Side-chain changes in a minibinder against an actinomycete methyltransferase

This site on a methyltransferase family protein from Actinomycetes mixes aromatic and aliphatic side chains with charged groups and loop backbone. A binder has to cover the nonpolar surface without leaving polar groups cut off from both water and a partner. The binder reviewed here is a minibinder of 63 residues. All structures and effects on binding are a prediction model's estimates, presumably reasonable but not measured.

Target sequence: MTEGTGRTTVPNGPNAWDGNDYQRHFDALAASGVDVHGEADFVRSYSPANVLDAGCGTGRVAIELARHGIEVYGTDLDSSMLATARQLAPEIRWTQANLAELNLGRTFDVVVMAGNVPLFTPVGTQEALVAGVARHVRPGGRLIAGFSLDRGYRITDYDAHAAAAGLTLTDRFATWERATFTDGDYAVSVHTR

Starting binder sequence: SYKYYGITMNVEQLEKLLEILAKEHGVSDEDAEELFQYLVEESDDGIIDIEDVFEEFDKLLNR

Structure prediction before any mutation:
Amino acid sequence: MTEGTGRTTVPNGPNAWDGNDYQRHFDALAASGVDVHGEADFVRSYSPANVLDAGCGTGRVAIELARHGIEVYGTDLDSSMLATARQLAPEIRWTQANLAELNLGRTFDVVVMAGNVPLFTPVGTQEALVAGVARHVRPGGRLIAGFSLDRGYRITDYDAHAAAAGLTLTDRFATWERATFTDGDYAVSVHTR
Amino acid sequence: SYKYYGITMNVEQLEKLLEILAKEHGVSDEDAEELFQYLVEESDDGIIDIEDVFEEFDKLLNR
Repeated sequence: MTEGTGRTTVPNGPNAWDGNDYQRHFDALAASGVDVHGEADFVRSYSPANVLDAGCGTGRVAIELARHGIEVYGTDLDSSMLATARQLAPEIRWTQANLAELNLGRTFDVVVMAGNVPLFTPVGTQEALVAGVARHVRPGGRLIAGFSLDRGYRITDYDAHAAAAGLTLTDRFATWERATFTDGDYAVSVHTR
Repeated sequence: SYKYYGITMNVEQLEKLLEILAKEHGVSDEDAEELFQYLVEESDDGIIDIEDVFEEFDKLLNR
């Protein structure tokens, strides 16, 4: 057993858990009755025809969206996560890529970053990551991101980076269940192109 | 893609999760119950962060 899941520990990229360990944890959560699809439900509330799951991990969000008939692409830097994702859902397009350099050659109704994705890029590279994912938002589409506010990436910096990429903040919630955002340590933000 | 941040559970779900994890990893019922009580006591009114559960379970496995 490796360390790497502590509250005070920021994962240093993909080496804390492999994709199979990560998937087993979500399987155990689901078996305990935890709803692990809050993010997919949030995204579905916008009725997208297509979605990019940016930072998709083992594909938990992408696979659930595809189960509901949505066209989904998944991308992640971590090859171990994608190996598991491909085993679980070989019909979905999975691309290994650095989000800051991502170019899929198309845009999407919704681009979602569901797993603290901006917190797992080197310090000083968040703007490039945001620009990279934002390029994949179609005119009138949305960038949706949920991440912790107490881990060094300020929500005001995120808003500035999204604005620099041509997006406008349209909604912010405290949770993927749309709880009212006031003053907390987590936000789900919707920016529109 | 990285962590379960923002996912919480109630006490009933925690009890079931720890039962599953303990069985999978060969953890005794006594140790699982001690961890359960600790996590409930540390919770915000019976609301438990999933990240804390896996962190503490990993510590238990590495004793």

Each round alters the parent sequence, meaning the best binder so far, and is judged against it.

Round 1 makes the change H25D, and against the target this form is predicted to perform on a par with the parent sequence. Binder His25, in the first helix, has no stable partner, whereas Asp25 and its neighbour Glu24 both form salt bridges with target Arg24. The binder also shifts, taking its Tyr4 and Phe54 off target Trp17. The new charge pairs bring no net gain in this setting, and the change is dropped.

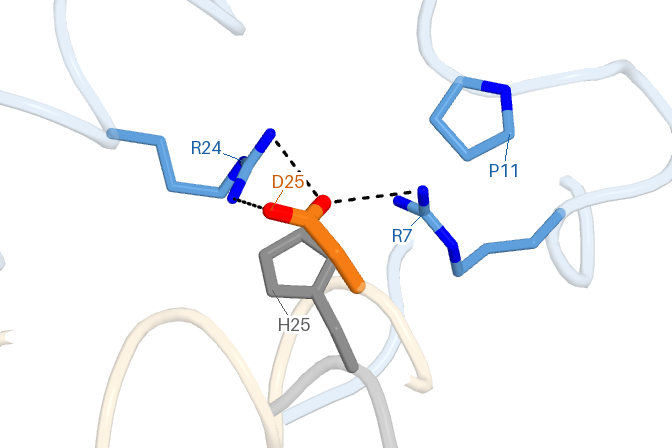
H25D near target Arg7, Pro11 and Arg24, with the old side chain gray, the new one orange and target residues blue. Dashes in these pictures mark polar contacts in a single prediction; the discussion ignores those that don't recur across predictions.

Following S1M and Y4F in round 2, the complex shows impaired predicted binding. Binder Ser1 has no lasting contact, but binder Tyr4 lies against target Trp17, Tyr22, His25 and Phe26 and hydrogen bonds to that histidine. Phenylalanine keeps the ring and lacks the hydroxyl, so a lost hydrogen bond is a plausible cause. However, the variant cannot be placed reliably, and Met1 may contribute. Neither change is kept.

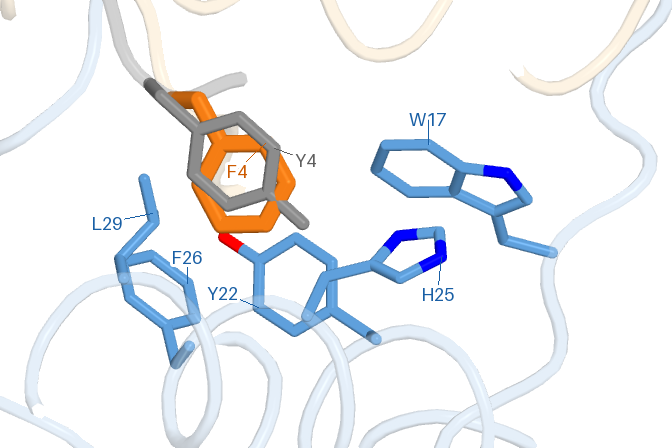
Y4F among target Trp17, Tyr22, His25 and Phe26.

Following Y5G in round 3, the binder is expected to bind more strongly. Its loop residue Tyr5 rests on target Asn116, Ser148, Arg151 and Tyr186, with a hydrogen bond to Ser148. Gly5 instead makes a backbone hydrogen bond to target Tyr186, and the binder shifts, again lifting its Tyr4 and Phe54 from target Trp17. Removing the bulky ring may let the main chain settle more comfortably. Y5G is carried forward.

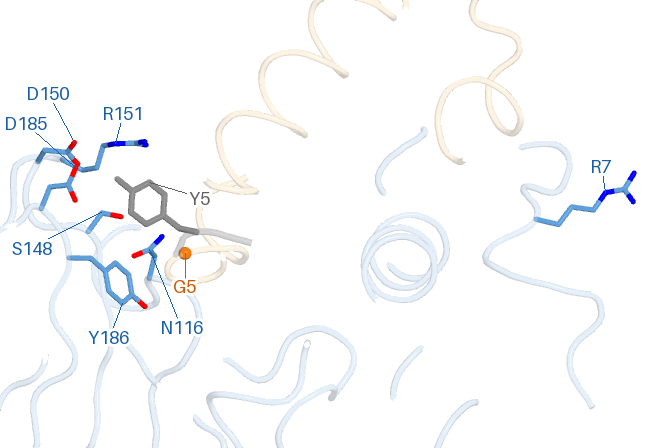
Y5G beside target Asn116, Ser148, Arg151 and Tyr186.

The L17V and D58H variant of round 4 loses a great deal of predicted affinity. Binder Leu17, in the first helix, covers target Ala28 and Leu29. The shorter valine retains Leu29 and makes a backbone hydrogen bond to target Ser32, while binder Met9, Gln13 and Ile20 lose their packing against target Val34, Gly33 and Ala31, respectively. In the third helix, binder His58 touches target Trp17, as Asp58 does, and adds a hydrogen bond to the backbone of target Asn15. Looser packing along the first helix could explain the loss, as could removing the acid at 58. Both changes are dropped.

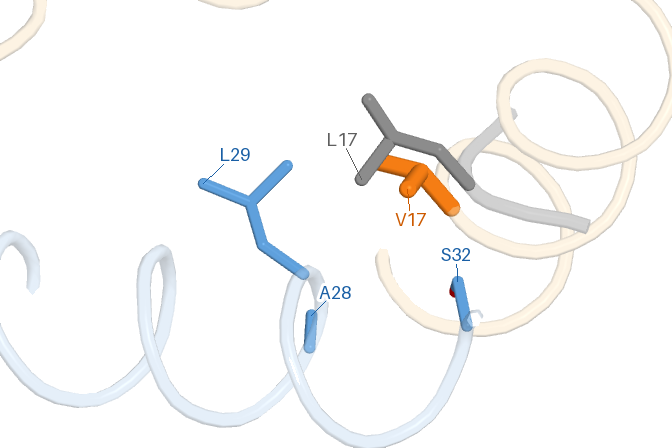
L17V opposite target Ala28, Leu29 and Ser32.

In round 5, the K3Q form is modelled as performing about as well as the parent sequence. Binder Lys3 leans on target Tyr22, while Gln3 lies against target Asn116 and Phe120. Both make a backbone hydrogen bond to Tyr22, which may be why the side chain can be exchanged. Lys3 stays.

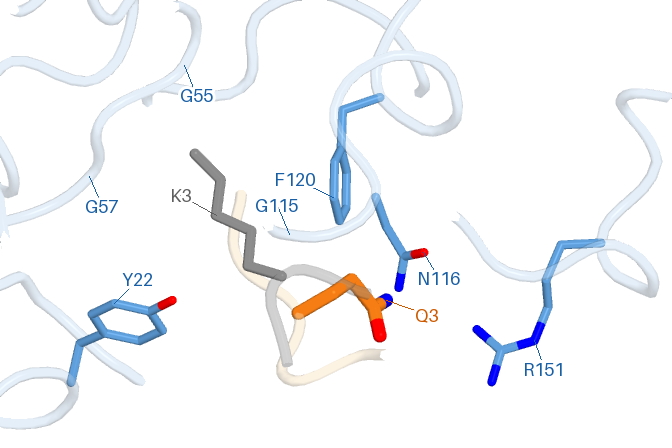
K3Q with target Tyr22, Asn116 and Phe120.

Following D58I in round 6, the complex shows poorer computed binding. Aspartate and isoleucine at this binder position both touch target Trp17, so the contacts do not explain the difference. A nonpolar side chain might seem a natural partner for tryptophan, but the position may be exposed enough to prefer a charged one. Asp58 stays.

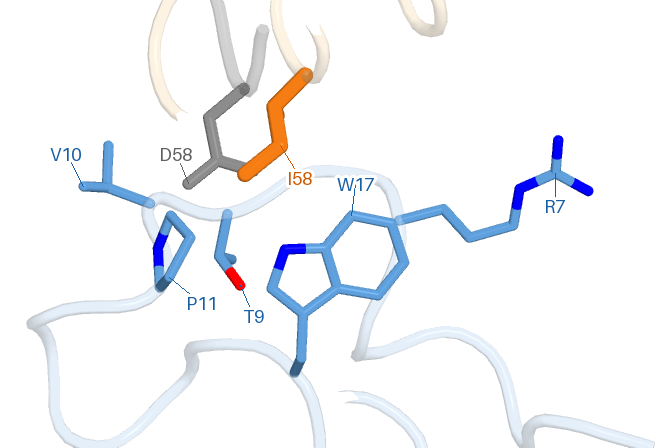
D58I near target Val10, Pro11 and Trp17.

With Y4L and H25L in round 7, the binder is predicted to bind much more weakly. No dependable arrangement of the complex emerges. In the parent sequence, binder His25 has no regular partner, whereas binder Tyr4 sits among target Tyr22, His25 and Phe26. Leucine offers neither a flat ring nor a hydrogen-bonding side chain, which makes Y4L the likelier cause, though this round cannot separate the changes. Both are discarded.

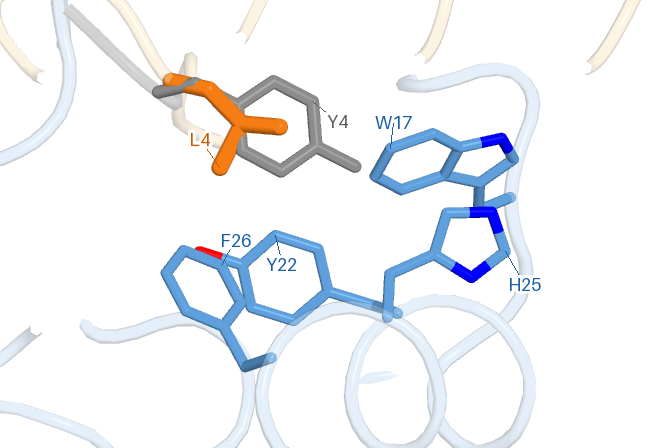
Y4L among target Trp17, Tyr22, His25 and Phe26.

The I7N and F54H variant of round 8 suffers a large loss of predicted affinity, and its position on the target is uncertain. In the parent sequence, binder Phe54 in the third helix presses on target His25 and Leu29, while the loop residue Ile7 only grazes target Phe26, Val34, Asp35, Glu39 and Arg60. Both replacements are more polar, and either could weaken the interface or the binder's own core. Neither is kept.

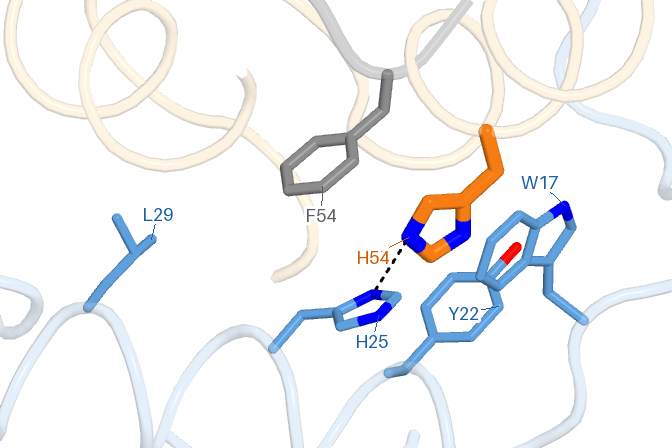
F54H with target Trp17, Tyr22, His25 and Leu29.

In round 9, the I20M form is predicted to perform worse than the parent sequence. Either side chain reaches target Ala28 and Ala31 from the first helix, and binder Leu17 even gains a backbone hydrogen bond to target Ser32. The contacts give no clear reason, although flexible methionine may cost more to hold still against such small residues. Ile20 stays.

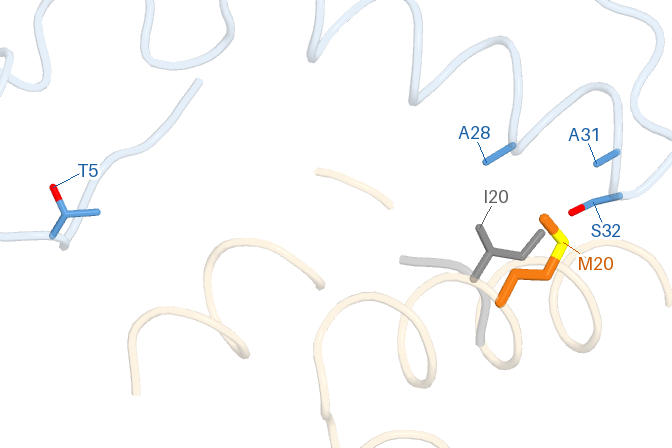
I20M opposite target Ala28, Ala31 and Ser32.

Following H25E in round 10, the complex shows essentially unchanged predicted binding. Like the histidine, binder Glu25 finds no consistent partner. It misses the salt bridge to target Arg24 that aspartate makes in round 1, so negative charge alone does not seem to secure that pairing. The change is not adopted.

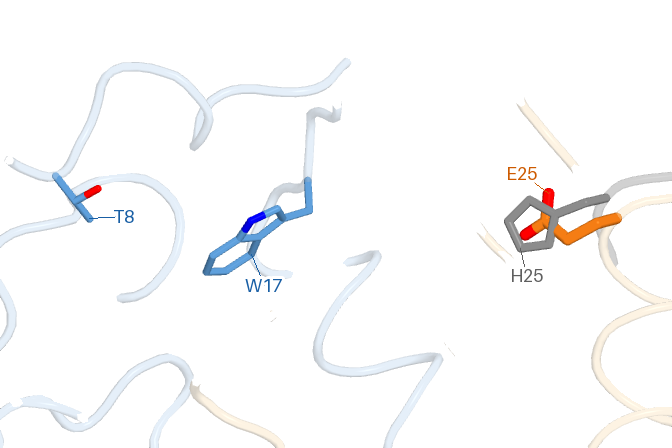
H25E with target Thr8 and Trp17.

Following I7Q in round 11, the binder is expected to bind far more weakly. Where its Ile7 merely brushes the target, Gln7 lies against target Tyr22 and Arg60 and hydrogen bonds to the arginine, with the binder docked in a different way. Isoleucine may therefore help hold the loop in shape, a reading that also fits the variant containing I7N. Ile7 stays.

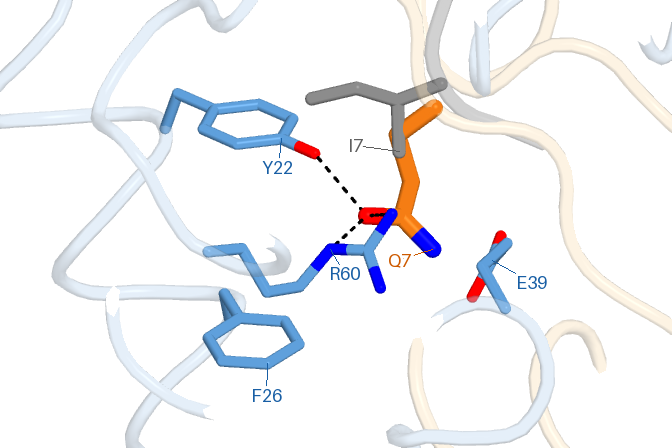
I7Q near target Tyr22, Phe26, Glu39 and Arg60, with the old binder laid onto the new pose.

The M9L and E51D variant of round 12 loses predicted affinity. Binder Leu9 meets target Val34 just as Met9 does. In the third helix, binder Glu51 forms a salt bridge with target Arg151, but the shorter Asp51 only skims target Asn116 and Ser148, and the binder shifts. Lost reach is a reasonable explanation, although M9L cannot be cleared. Both changes are dropped.

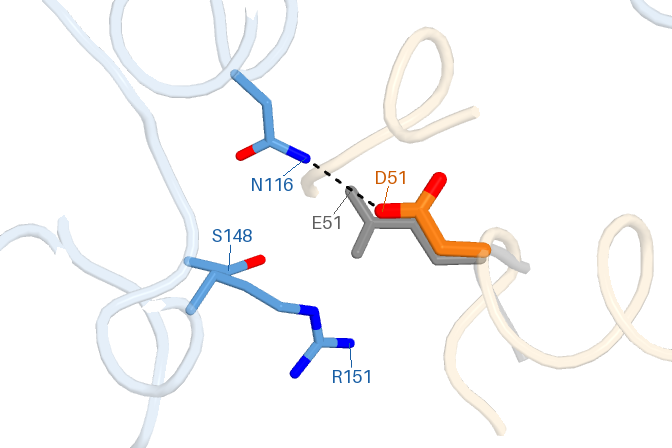
E51D near target Asn116, Ser148 and Arg151.

In round 13, the Y4A form is predicted to perform far worse than the parent sequence, and it has no reliable placement. A methyl group cannot stand in for the ring of binder Tyr4 against target Tyr22, His25 and Phe26, or for its hydrogen bond to the histidine. This change isolates position 4 and supports the suspicion raised in rounds 2 and 7. Tyr4 stays.

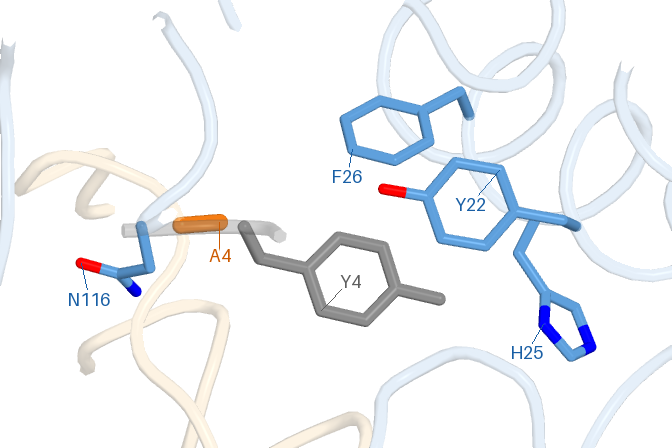
Y4A among target Tyr22, His25, Phe26 and Asn116.

Following D49K in round 14, the complex shows improved predicted binding. Binder Asp49, in the loop before the third helix, has no persistent contact, whereas Lys49 forms a salt bridge with target Asp185. Reversing the charge probably turns a mild repulsion into an attraction. The gain comes even though binder Glu51 loses its bridge to target Arg151 in this model. D49K is carried forward.

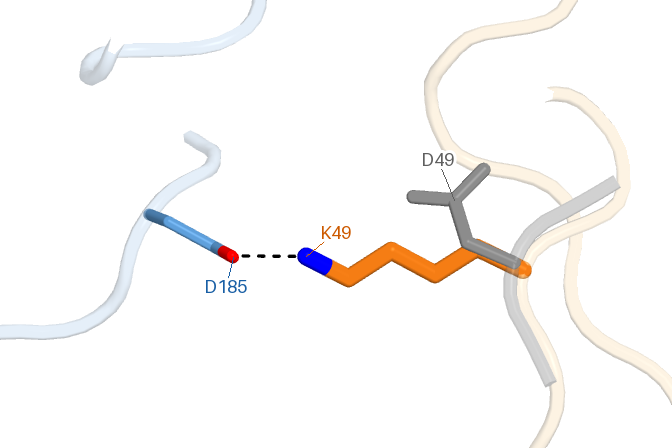
D49K beside target Asp185.

With V27T and D58V in round 15, the binder is predicted to bind more weakly. Its loop position 27 has no settled target contact with either side chain. Binder Asp58 now both touches and hydrogen bonds to target Trp17, and valine keeps only the packing. The result echoes D58I, though Thr27 could also be disturbing the fold. Neither change is kept.

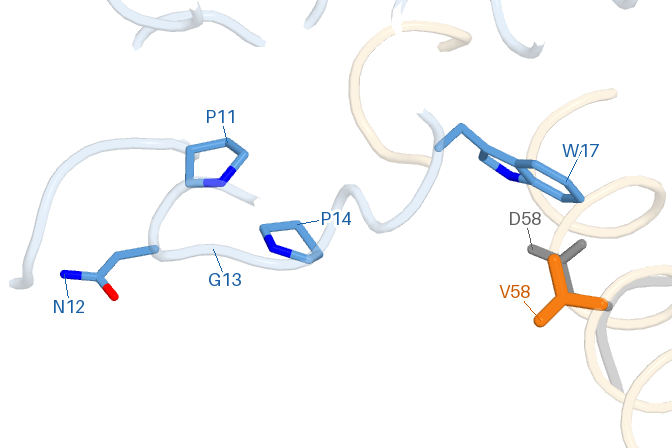
D58V near target Pro11, Gly13 and Trp17.

The H25D and I50A variant of round 16 gains predicted affinity. Binder Asp25, replacing an unengaged histidine, again joins Glu24 in salt bridges to target Arg24. In the third helix, Ala50 keeps only a light touch on target Leu29, where Ile50 rests against it. Target Trp17 meets binder Lys3 and loses binder Asp58. Since H25D alone is neutral in an earlier parent sequence, the gain may come from the smaller residue at 50, from the charge pairs in their new setting, or from both. Both changes are carried forward.

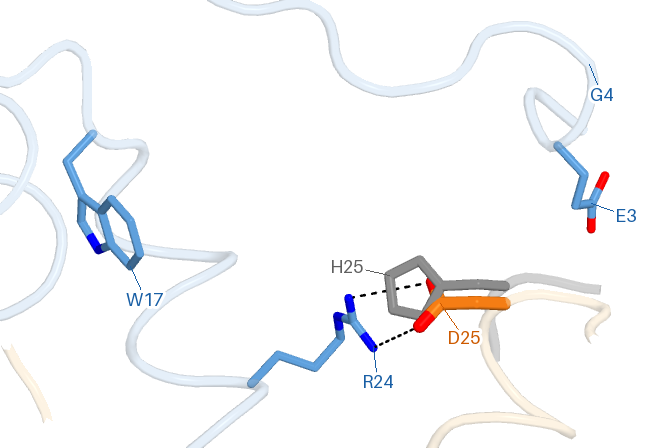
H25D with target Trp17 and Arg24.

In round 17, the form with Y2Q and D58E is predicted to perform better than the parent sequence. Binder Gln2 keeps the backbone hydrogen bond to target Asn116 and the contact with target Phe120, giving up the packing of Tyr2 against Asn116 and Arg151. Binder Glu58 reaches target Trp17, which Asp58 no longer holds, while binder Lys3 leaves Trp17 and Ile20 leaves target Ser32. The longer acid may restore contact without sacrificing charge, but neither change is tested alone. Both are kept.

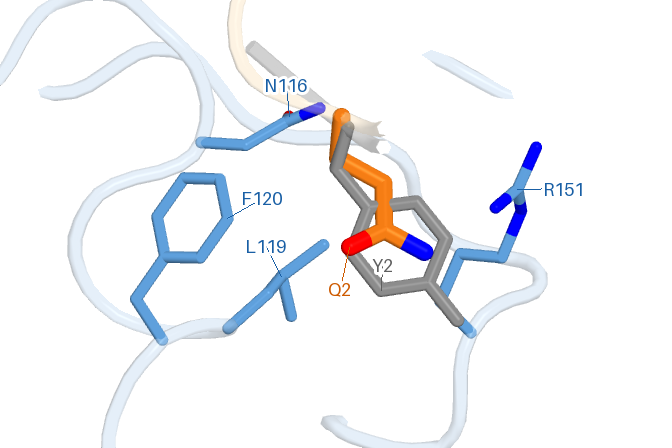
Y2Q with target Asn116, Leu119, Phe120 and Arg151.

The best design overall carries Y2Q, Y5G, H25D, D49K, I50A and D58E. It is predicted to bind far better than the start, and its interface is modelled with confidence.

Final binder sequence: SQKYGGITMNVEQLEKLLEILAKEDGVSDEDAEELFQYLVEESDDGIIKAEDVFEEFEKLLNR

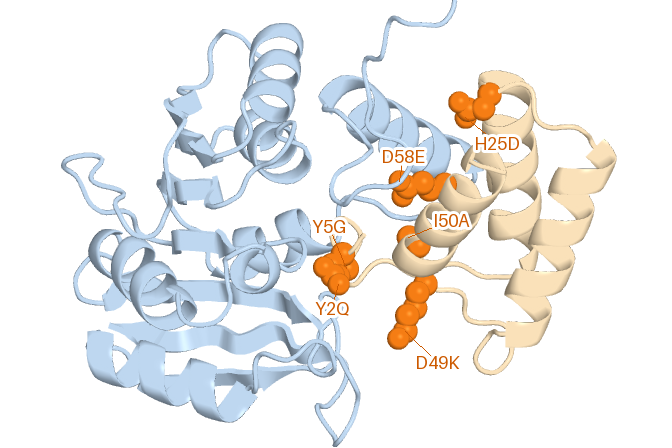
The whole final complex, with the target pale blue, the binder pale orange and side chains that differ from the start as orange spheres.

The predictions favor a binder whose opening loop sets Tyr4 among target Tyr22, His25 and Phe26, with glycine at 5 and a nonpolar isoleucine at 7. That loop also offers backbone hydrogen bonds to target Asn116 and Tyr186, and position 3 accepts lysine or glutamine. Binder Leu17, Ile20 and Phe54 provide hydrophobic cover for the target helix from His25 to Ala31, while binder Gln13 hydrogen bonds to the backbone of target Gly33.

Around this patch, the predictions favor matched charges: lysine at binder position 49 for target Asp185 and, less certainly, glutamate at 51 for target Arg151, a bridge that is present again in the final model. Acids at 24 and 25 facing target Arg24 are favored in combination with alanine at 50, and an acid at 58 suits target Trp17 better than a branched nonpolar residue. The changes to avoid are replacing binder Tyr4, restoring tyrosine at 5, making 7 polar and putting methionine at 20. On the weaker evidence of paired changes, the predictions also argue against shortening 17 or 51 and making 54 polar.